The target was a putative transcriptional regulator from Bacillales.

Target sequence: MNKFTIDDLSKKLNISKSKLRYYEKIKLIEKIERDETNNRVYSEKDFELINLIVCMRNLGISIKEIKKYIEDSLISDYSLKQILQEHKKALEIKITEYKKYIQNIDNKIGNL

Starting nanobody, numbered sequentially along its chain: QWQLVESGGGLVQAGGSLRLSCTASGFTLSNFTNGWYRQTAGNEREWVAFIFLAGDTYYADSVKGRFTISRDNAKNTVYLQMNSLKPEDTAVYYCAASQIRNSSSSSDDSYYWGQGTPVTVSS

The two are predicted to dock like this:
Amino acid sequence: MNKFTIDDLSKKLNISKSKLRYYEKIKLIEKIERDETNNRVYSEKDFELINLIVCMRNLGISIKEIKKYIEDSLISDYSLKQILQEHKKALEIKITEYKKYIQNIDNKIGNL
Amino acid sequence: QWQLVESGGGLVQAGGSLRLSCTASGFTLSNFTNGWYRQTAGNEREWVAFIFLAGDTYYADSVKGRFTISRDNAKNTVYLQMNSLKPEDTAVYYCAASQIRNSSSSSDDSYYWGQGTPVTVSS
Repeated sequence: MNKFTIDDLSKKLNISKSKLRYYEKIKLIEKIERDETNNRVYSEKDFELINLIVCMRNLGISIKEIKKYIEDSLISDYSLKQILQEHKKALEIKITEYKKYIQNIDNKIGNL
Repeated sequence: QWQLVESGGGLVQAGGSLRLSCTASGFTLSNFTNGWYRQTAGNEREWVAFIFLAGDTYYADSVKGRFTISRDNAKNTVYLQMNSLKPEDTAVYYCAASQIRNSSSSSDDSYYWGQGTPVTVSS
């Protein structure tokens, strides 16, 4: 049986311990076991789930979206590709929208 | 039927190299987390390396820098390249596939295991 401490995950995933505790507090991760001294004990499957969460967060996917993706279905390589492709499209739309806002701001400045 | 078959084990001298292969039949490996584990007599299986769904790889401290896990999706195969082998690397090596848990499930989800391939590293 493989067990990981919060220190182990913090180091391997390059994420703060306080962020790991926060993900549990908001129920992005659940049912984390405790040892006899009340320290968190993570499984291999906990490790992978948290790795997936960190990956998605680093790509700008919201906590709300991540929670829904994990709760609704088993994530596969195929479904992860689709999630990332749709997120890329959403970001491209935002880029276009922000360029329009910048143009509108330039126009406003020019009329002052 | 669903199978994982390891190959590539054997006898090698310390400092040598081996490449283990694990081929799945009946299912697509990349739909699962893939990992290598090893076991010595009288002990529990210990993890060696993971390749997660997102493609990130992780290693046990005892093998980091010497072992490399990789996956070839076209061949439905996971590899473990073992370099700079030491006598303490002697074990039966198992590959595994498992489902990623959701946020609300327990960590007791099932694993699919291969039969194991023995590796002996002589001094």

Every structure and outcome here was computed, and none was confirmed by experiment.

## Trial 1: Phe52 and Ser107

Changing the nanobody's phenylalanine 52 to leucine and serine 107 to threonine was predicted to be very detrimental to binding, relative to the start. Phe52, in CDR2, had rested against the target's helical Phe47, Glu48 and Asn51, while Ser107 in CDR3 only grazed the surface. The variant could not be placed reliably. Losing the ring was a plausible cause, though the changes were not separated.

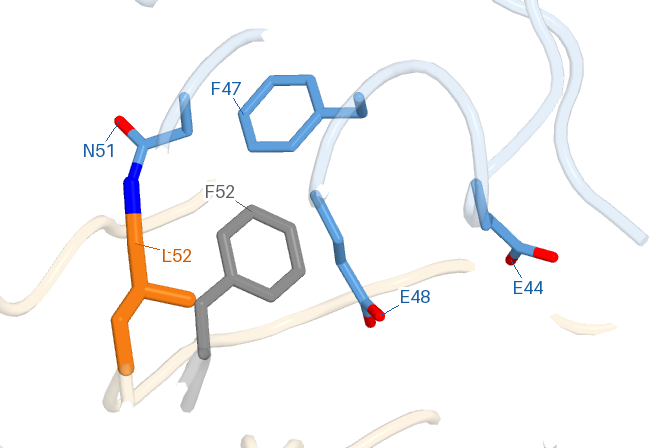
Phenylalanine 52 (gray) to leucine (orange), with target Glu44, Phe47, Glu48 and Asn51 in blue. Here and below, any dashes link polar atoms that lie close in one sampled model; some don't hold up in repeat predictions, and the text doesn't count them.

## Trial 2: Phe52 and Ser98

Against the start, still the current lead, phenylalanine 52 to leucine with serine 98 to leucine lost heavily on predicted affinity. Ser98, in CDR3, had only brushed the target's Lys45. Again no dependable complex emerged, which strengthened suspicion of the shared change at 52.

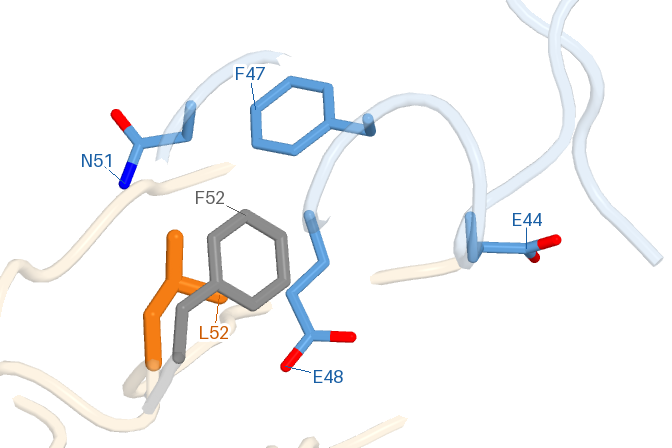
Phenylalanine 52 to leucine, beside target Glu44, Phe47, Glu48 and Asn51.

## Trial 3: Thr33 and Asn102

With threonine 33 to glutamate and asparagine 102 to histidine, predicted recognition was far poorer than in the current lead. Thr33, in CDR1, had hydrogen-bonded to the target's Glu48, whereas Asn102 in CDR3 made little contact. Two neighboring carboxylates might have repelled each other, but with two changes and no reliable structure, that remained a guess.

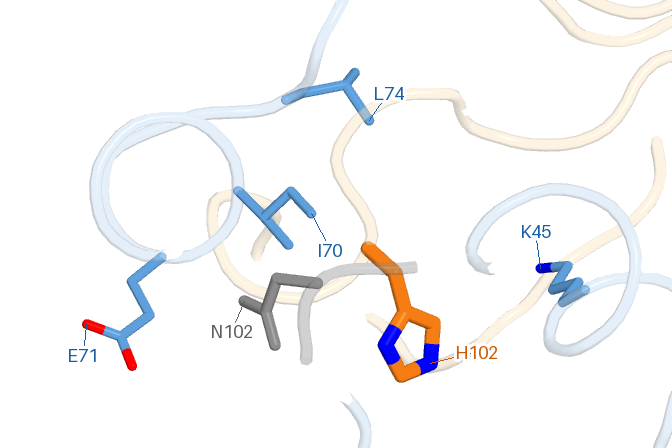
Asparagine 102 to histidine, overlaid on the earlier pose, with target Lys45, Ile70, Glu71 and Leu74.

## Trial 4: Ala54 and Ser98

Alanine 54 to isoleucine with serine 98 to phenylalanine was predicted to benefit binding greatly over the current lead. Both small side chains had scarcely reached the target. Now Ile54, in CDR2, met the target's Leu52 and Cys55, and Phe98 lay against its Lys45, although the binder's Ile100 lost touch with target Leu52. Either change could have helped by burying more nonpolar surface, and both were carried forward.

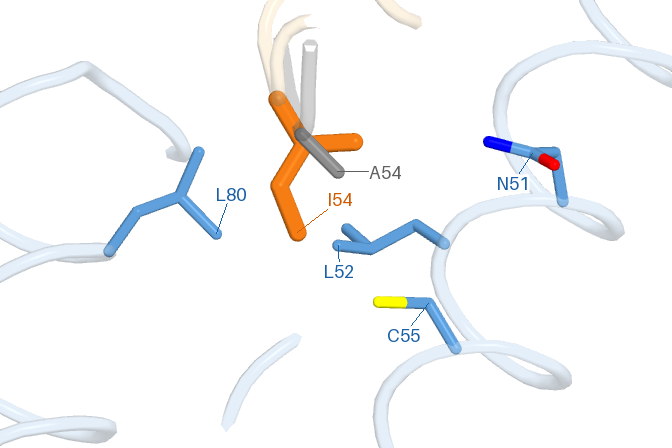
Alanine 54 to isoleucine, with target Asn51, Leu52, Cys55 and Leu80.

## Trial 5: Asn31

Against the current lead, asparagine 31 to glutamine won on predicted affinity and was kept. This CDR1 residue only skimmed the target's Asp77 before and after, so the contacts did not explain the gain.

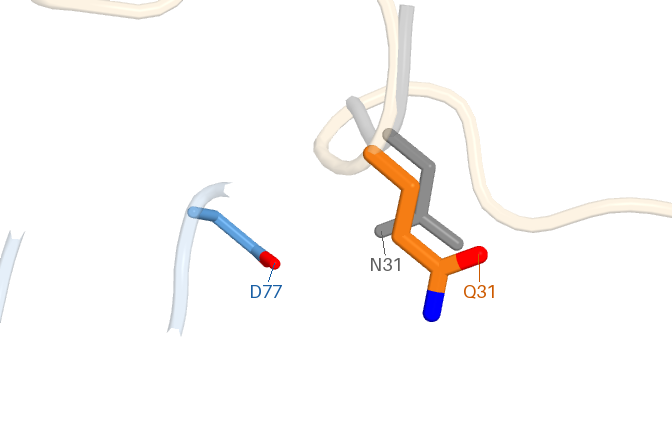
Asparagine 31 to glutamine, near target Asp77.

## Trial 6: Ser30

With serine 30 to alanine, modelled recognition about equaled that of the current lead. A faint contact between CDR1 and the target's Asp77 disappeared, suggesting that the hydroxyl contributed little. Serine stayed.

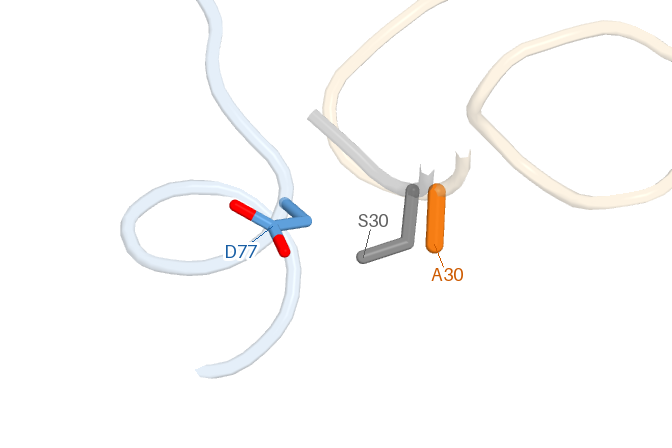
Serine 30 to alanine, near target Asp77.

## Trial 7: Leu53 and Asp108

Leucine 53 to isoleucine with aspartate 108 to asparagine was expected to harm binding relative to the current lead. In CDR2, residue 53 kept its backbone hydrogen bond to the target's Glu48 and still touched Asp77 and Leu80 there, but lost the target's Ile75 and Ser76. In CDR3, residue 108 traded a salt bridge with target Lys45 for a backbone hydrogen bond. Altered branching or lost charge could have been responsible, and neither change was kept.

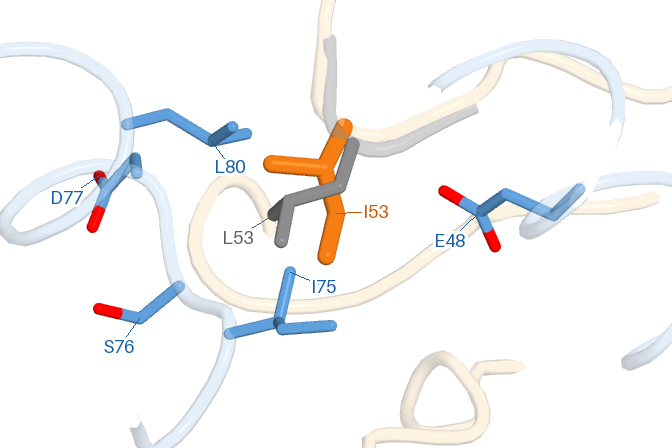
Leucine 53 to isoleucine, with target Glu48, Ile75, Ser76, Asp77 and Leu80.

## Trial 8: Ile100 and Ser105

Isoleucine 100 to valine with serine 105 to methionine, both in CDR3, lost to the current lead on computed affinity. Valine still touched the target's Glu48 and Ile75, while methionine gave up only a marginal contact with its Lys31. Those small differences offered no clear explanation.

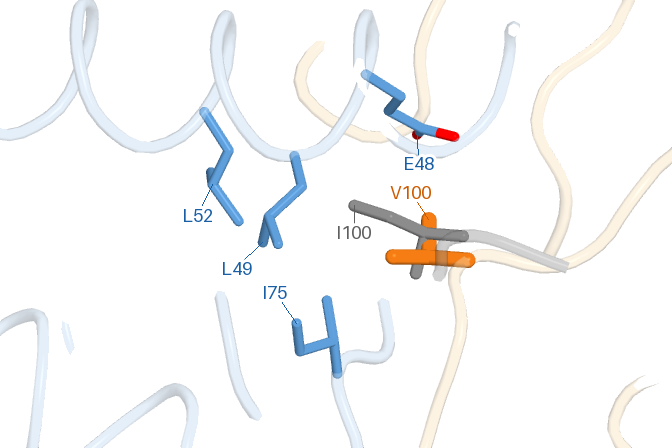
Isoleucine 100 to valine, among target Glu48, Leu49, Leu52 and Ile75.

## Trial 9: Phe52 and Tyr58

With phenylalanine 52 to leucine and tyrosine 58 to asparagine, predicted recognition fell far below that of the current lead. Leu52 no longer reached the target's Phe47. Tyr58 had spanned the target's Lys12, Leu13, Phe47 and Asn51, hydrogen-bonding to the last, but asparagine retained only Phe47. Removing two CDR2 rings probably left this helical surface poorly covered, despite new contacts elsewhere.

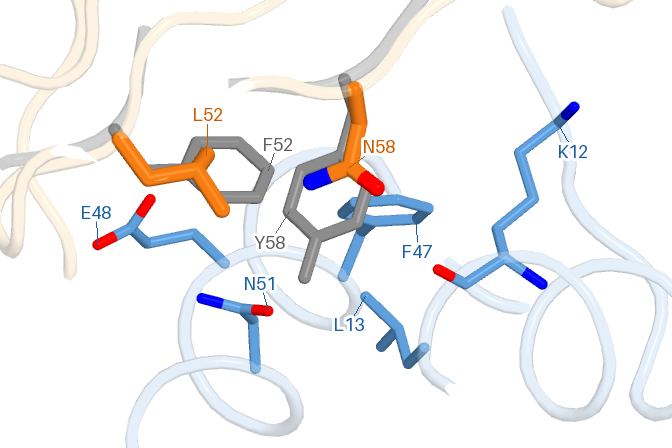
Tyrosine 58 to asparagine and phenylalanine 52 to leucine, with target Lys12, Leu13, Phe47, Glu48 and Asn51.

## Trial 10: Phe50

Phenylalanine 50 to tyrosine was predicted to be highly detrimental compared with the current lead. This CDR2 ring had sat against the target's Glu44 and Phe47. The variant docked differently, with Tyr50 against the target's Lys89 and Ile93. Perhaps the original site had no room or hydrogen-bond partner for the added hydroxyl.

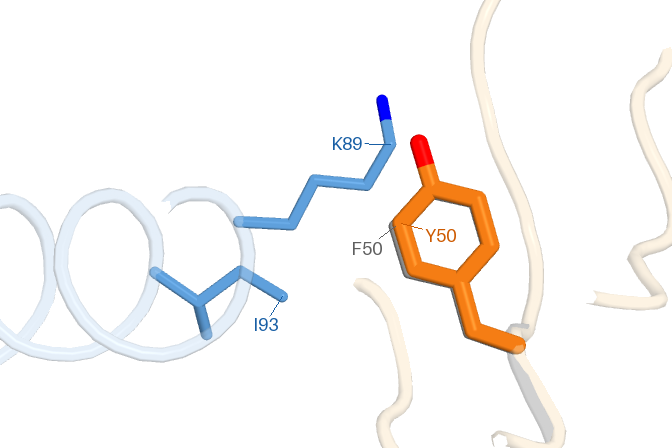
Phenylalanine 50 to tyrosine, with the old binder overlaid on the new pose beside target Lys89 and Ile93.

## Trial 11: Thr57 and Ser103

Threonine 57 to leucine with serine 103 to tyrosine beat the current lead on predicted affinity. Residue 57, in CDR2, made no consistent target contact in either form. In CDR3, Tyr103 settled against the target's Glu30, Leu49 and Ile70, which serine had hardly reached, and hydrogen-bonded to the Glu30 backbone. The binder's Gln99, Asn102 and Ser104 also gained contacts, with target Lys45, Leu74 and Ser73 respectively. Tyrosine may have anchored the loop, though Leu57 could have contributed indirectly. Both went forward.

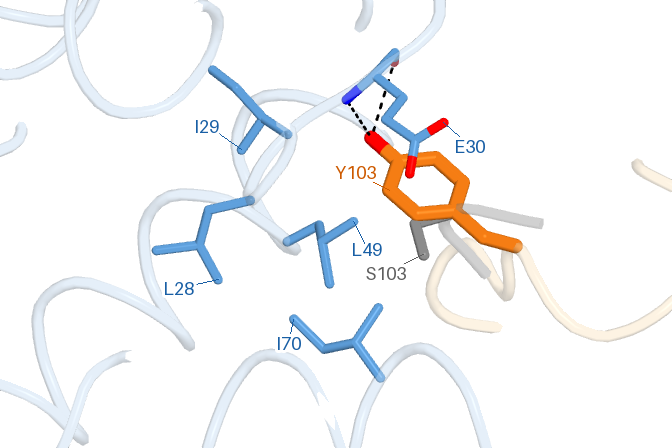
Serine 103 to tyrosine, with target Leu28, Ile29, Glu30, Leu49 and Ile70.

## Trial 12: Ile54 and Asn102

With isoleucine 54 to methionine and asparagine 102 to proline, modelled recognition was much poorer than in the current lead. Methionine retained the target's Leu52 and Leu80 and added Cys55. Proline touched the target's Ile70 and Ile75, but lost its Leu74 and asparagine's hydrogen bond to the Ile75 backbone. The binder's Leu53, Ile100 and Arg101 also shed contacts. Proline's rigid ring may have distorted CDR3, although methionine could not be cleared.

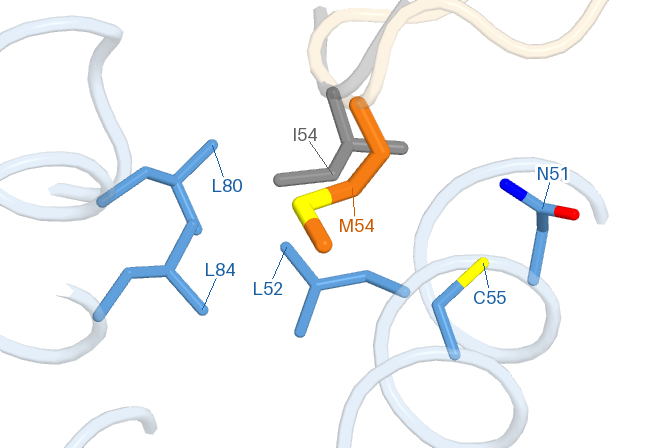
Isoleucine 54 to methionine, with target Asn51, Leu52, Cys55, Leu80 and Leu84.

## Trial 13: Tyr59

Tyrosine 59 to arginine was predicted to be roughly neutral relative to the current lead, and was not kept. This CDR2 position hydrogen-bonded to the target's Lys12 through its own backbone, which arginine did too.

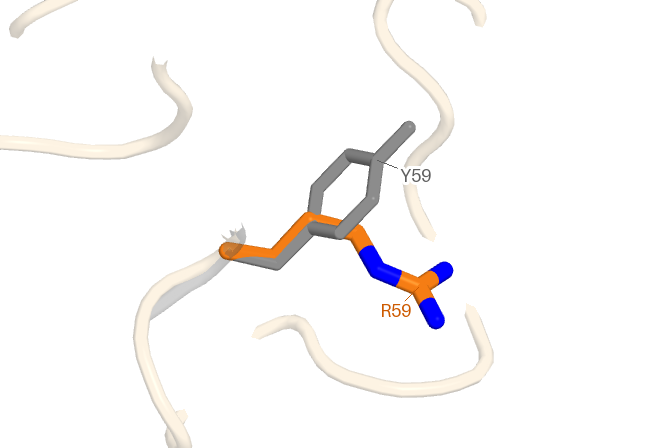
Tyrosine 59 to arginine, with no target residue close enough to draw.

## Trial 14: Tyr111

Against the current lead, tyrosine 111 to glutamine lost on predicted affinity. This CDR3 tyrosine had leaned on the target's Met1 and Lys45 and hydrogen-bonded to its Glu44; glutamine merely grazed Met1. The binder's Tyr37 and Gln99 lost contacts too, suggesting that the ring supported the surrounding interface.

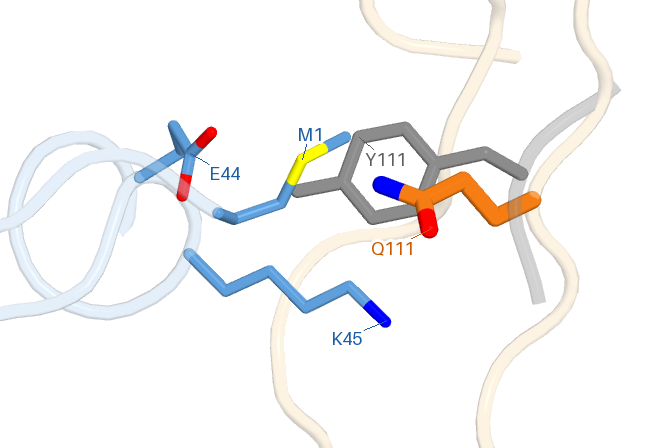
Tyrosine 111 to glutamine, with target Met1, Glu44 and Lys45.

## Trial 15: Ile100

With isoleucine 100 to valine alone, computed recognition was poorer than in the current lead. By now Ile100 reached the target's Glu48, Leu49, Leu52 and Ile75, and valine missed both leucines. The binder's Gln99, Asn102 and Ser104 also lost contacts. Isoleucine's extra carbon apparently helped seat CDR3 on this hydrophobic patch.

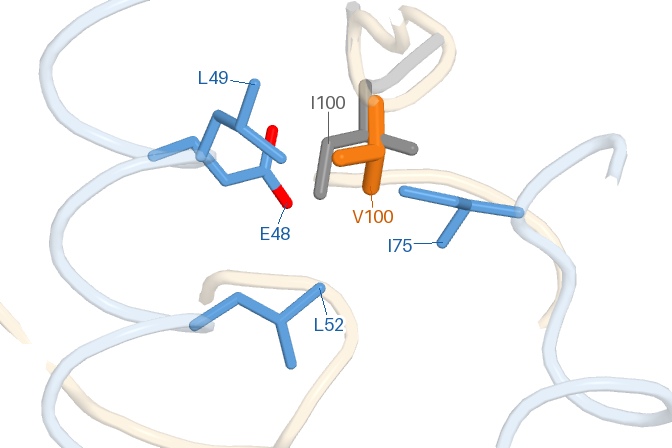
Isoleucine 100 to valine, among target Glu48, Leu49, Leu52 and Ile75.

## Trial 16: Phe52

Phenylalanine 52 to histidine was expected to damage binding severely relative to the current lead. Phenylalanine had covered the target's Phe47, Glu48 and Asn51, and histidine yielded no trustworthy complex. Together with the leucine variants, this suggested that the site needed a large, nonpolar ring.

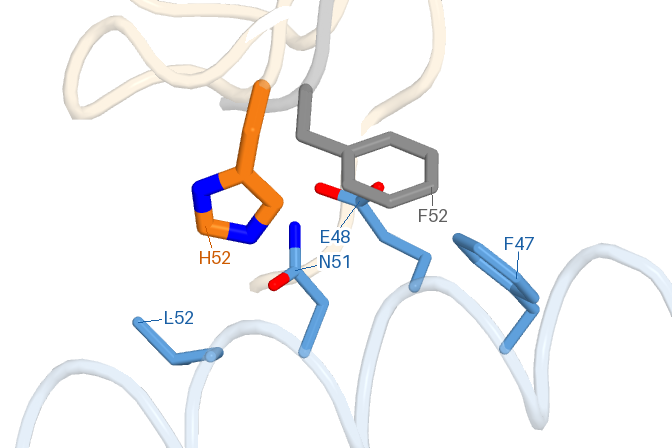
Phenylalanine 52 to histidine, with target Phe47, Glu48, Asn51 and Leu52.

## Trial 17: Tyr59

Tyrosine 59 to glutamate roughly tied with the current lead on predicted affinity, and tyrosine stayed. The backbone hydrogen bond to the target's Lys12 survived again. With either charge tolerated, the side chain seemed to matter little.

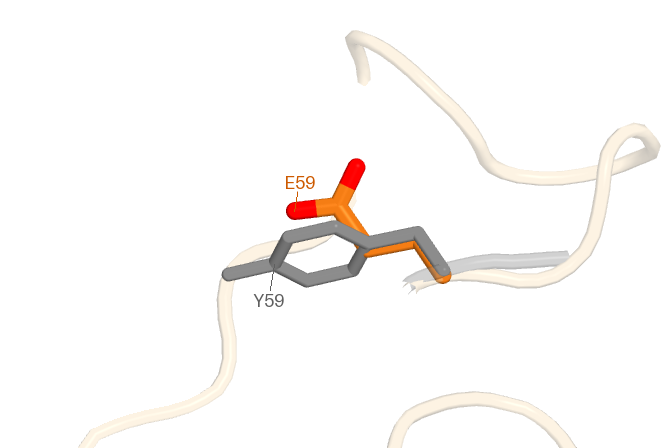
Tyrosine 59 to glutamate, with no target residue close enough to draw.

## What the predictions favored

The best design came from trial 11 and far surpassed the start in predicted binding. It carried asparagine 31 to glutamine, alanine 54 to isoleucine, threonine 57 to leucine, serine 98 to phenylalanine and serine 103 to tyrosine.

Final sequence: QWQLVESGGGLVQAGGSLRLSCTASGFTLSQFTNGWYRQTAGNEREWVAFIFLIGDLYYADSVKGRFTISRDNAKNTVYLQMNSLKPEDTAVYYCAAFQIRNYSSSSDDSYYWGQGTPVTVSS

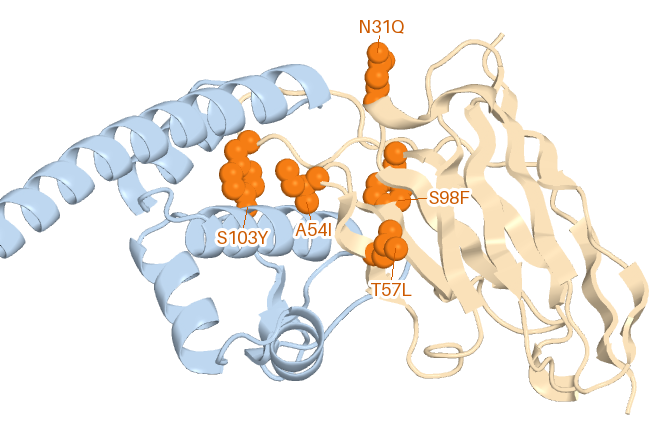
The final complex, with the target pale blue, the binder pale orange and side chains differing from the start as orange spheres.

So what did this target want? The predictions favored aromatic cover for its helix from Glu44 to Leu52: phenylalanine at binder positions 50 and 52, and hydrogen-bonding tyrosine at 111 and probably 58. They preferred isoleucine to valine at 100 and glutamine to asparagine at 31. Bulky Ile54, Phe98 and Tyr103 reached surfaces that small residues had only skimmed, though each arrived with a second change.

Around that core, the favored design held polar links from binder Thr33 to target Glu48 and from binder Asn102 to the target's Ile75 backbone. Its Asp61, Arg101 and Asp109 formed salt bridges with target Lys12, Asp46 and Lys45 respectively, and framework Tyr37 and Trp47 covered the target's N-terminus, but those positions were never varied.

The predictions argued against leucine or histidine at 52, a hydroxyl on the ring at 50, and smaller side chains at 100 or 111. Paired changes also cast doubt on glutamate at 33, proline at 102, isoleucine at 53 and removing the charge at 108. Positions 30 and 59 tolerated the changes tried.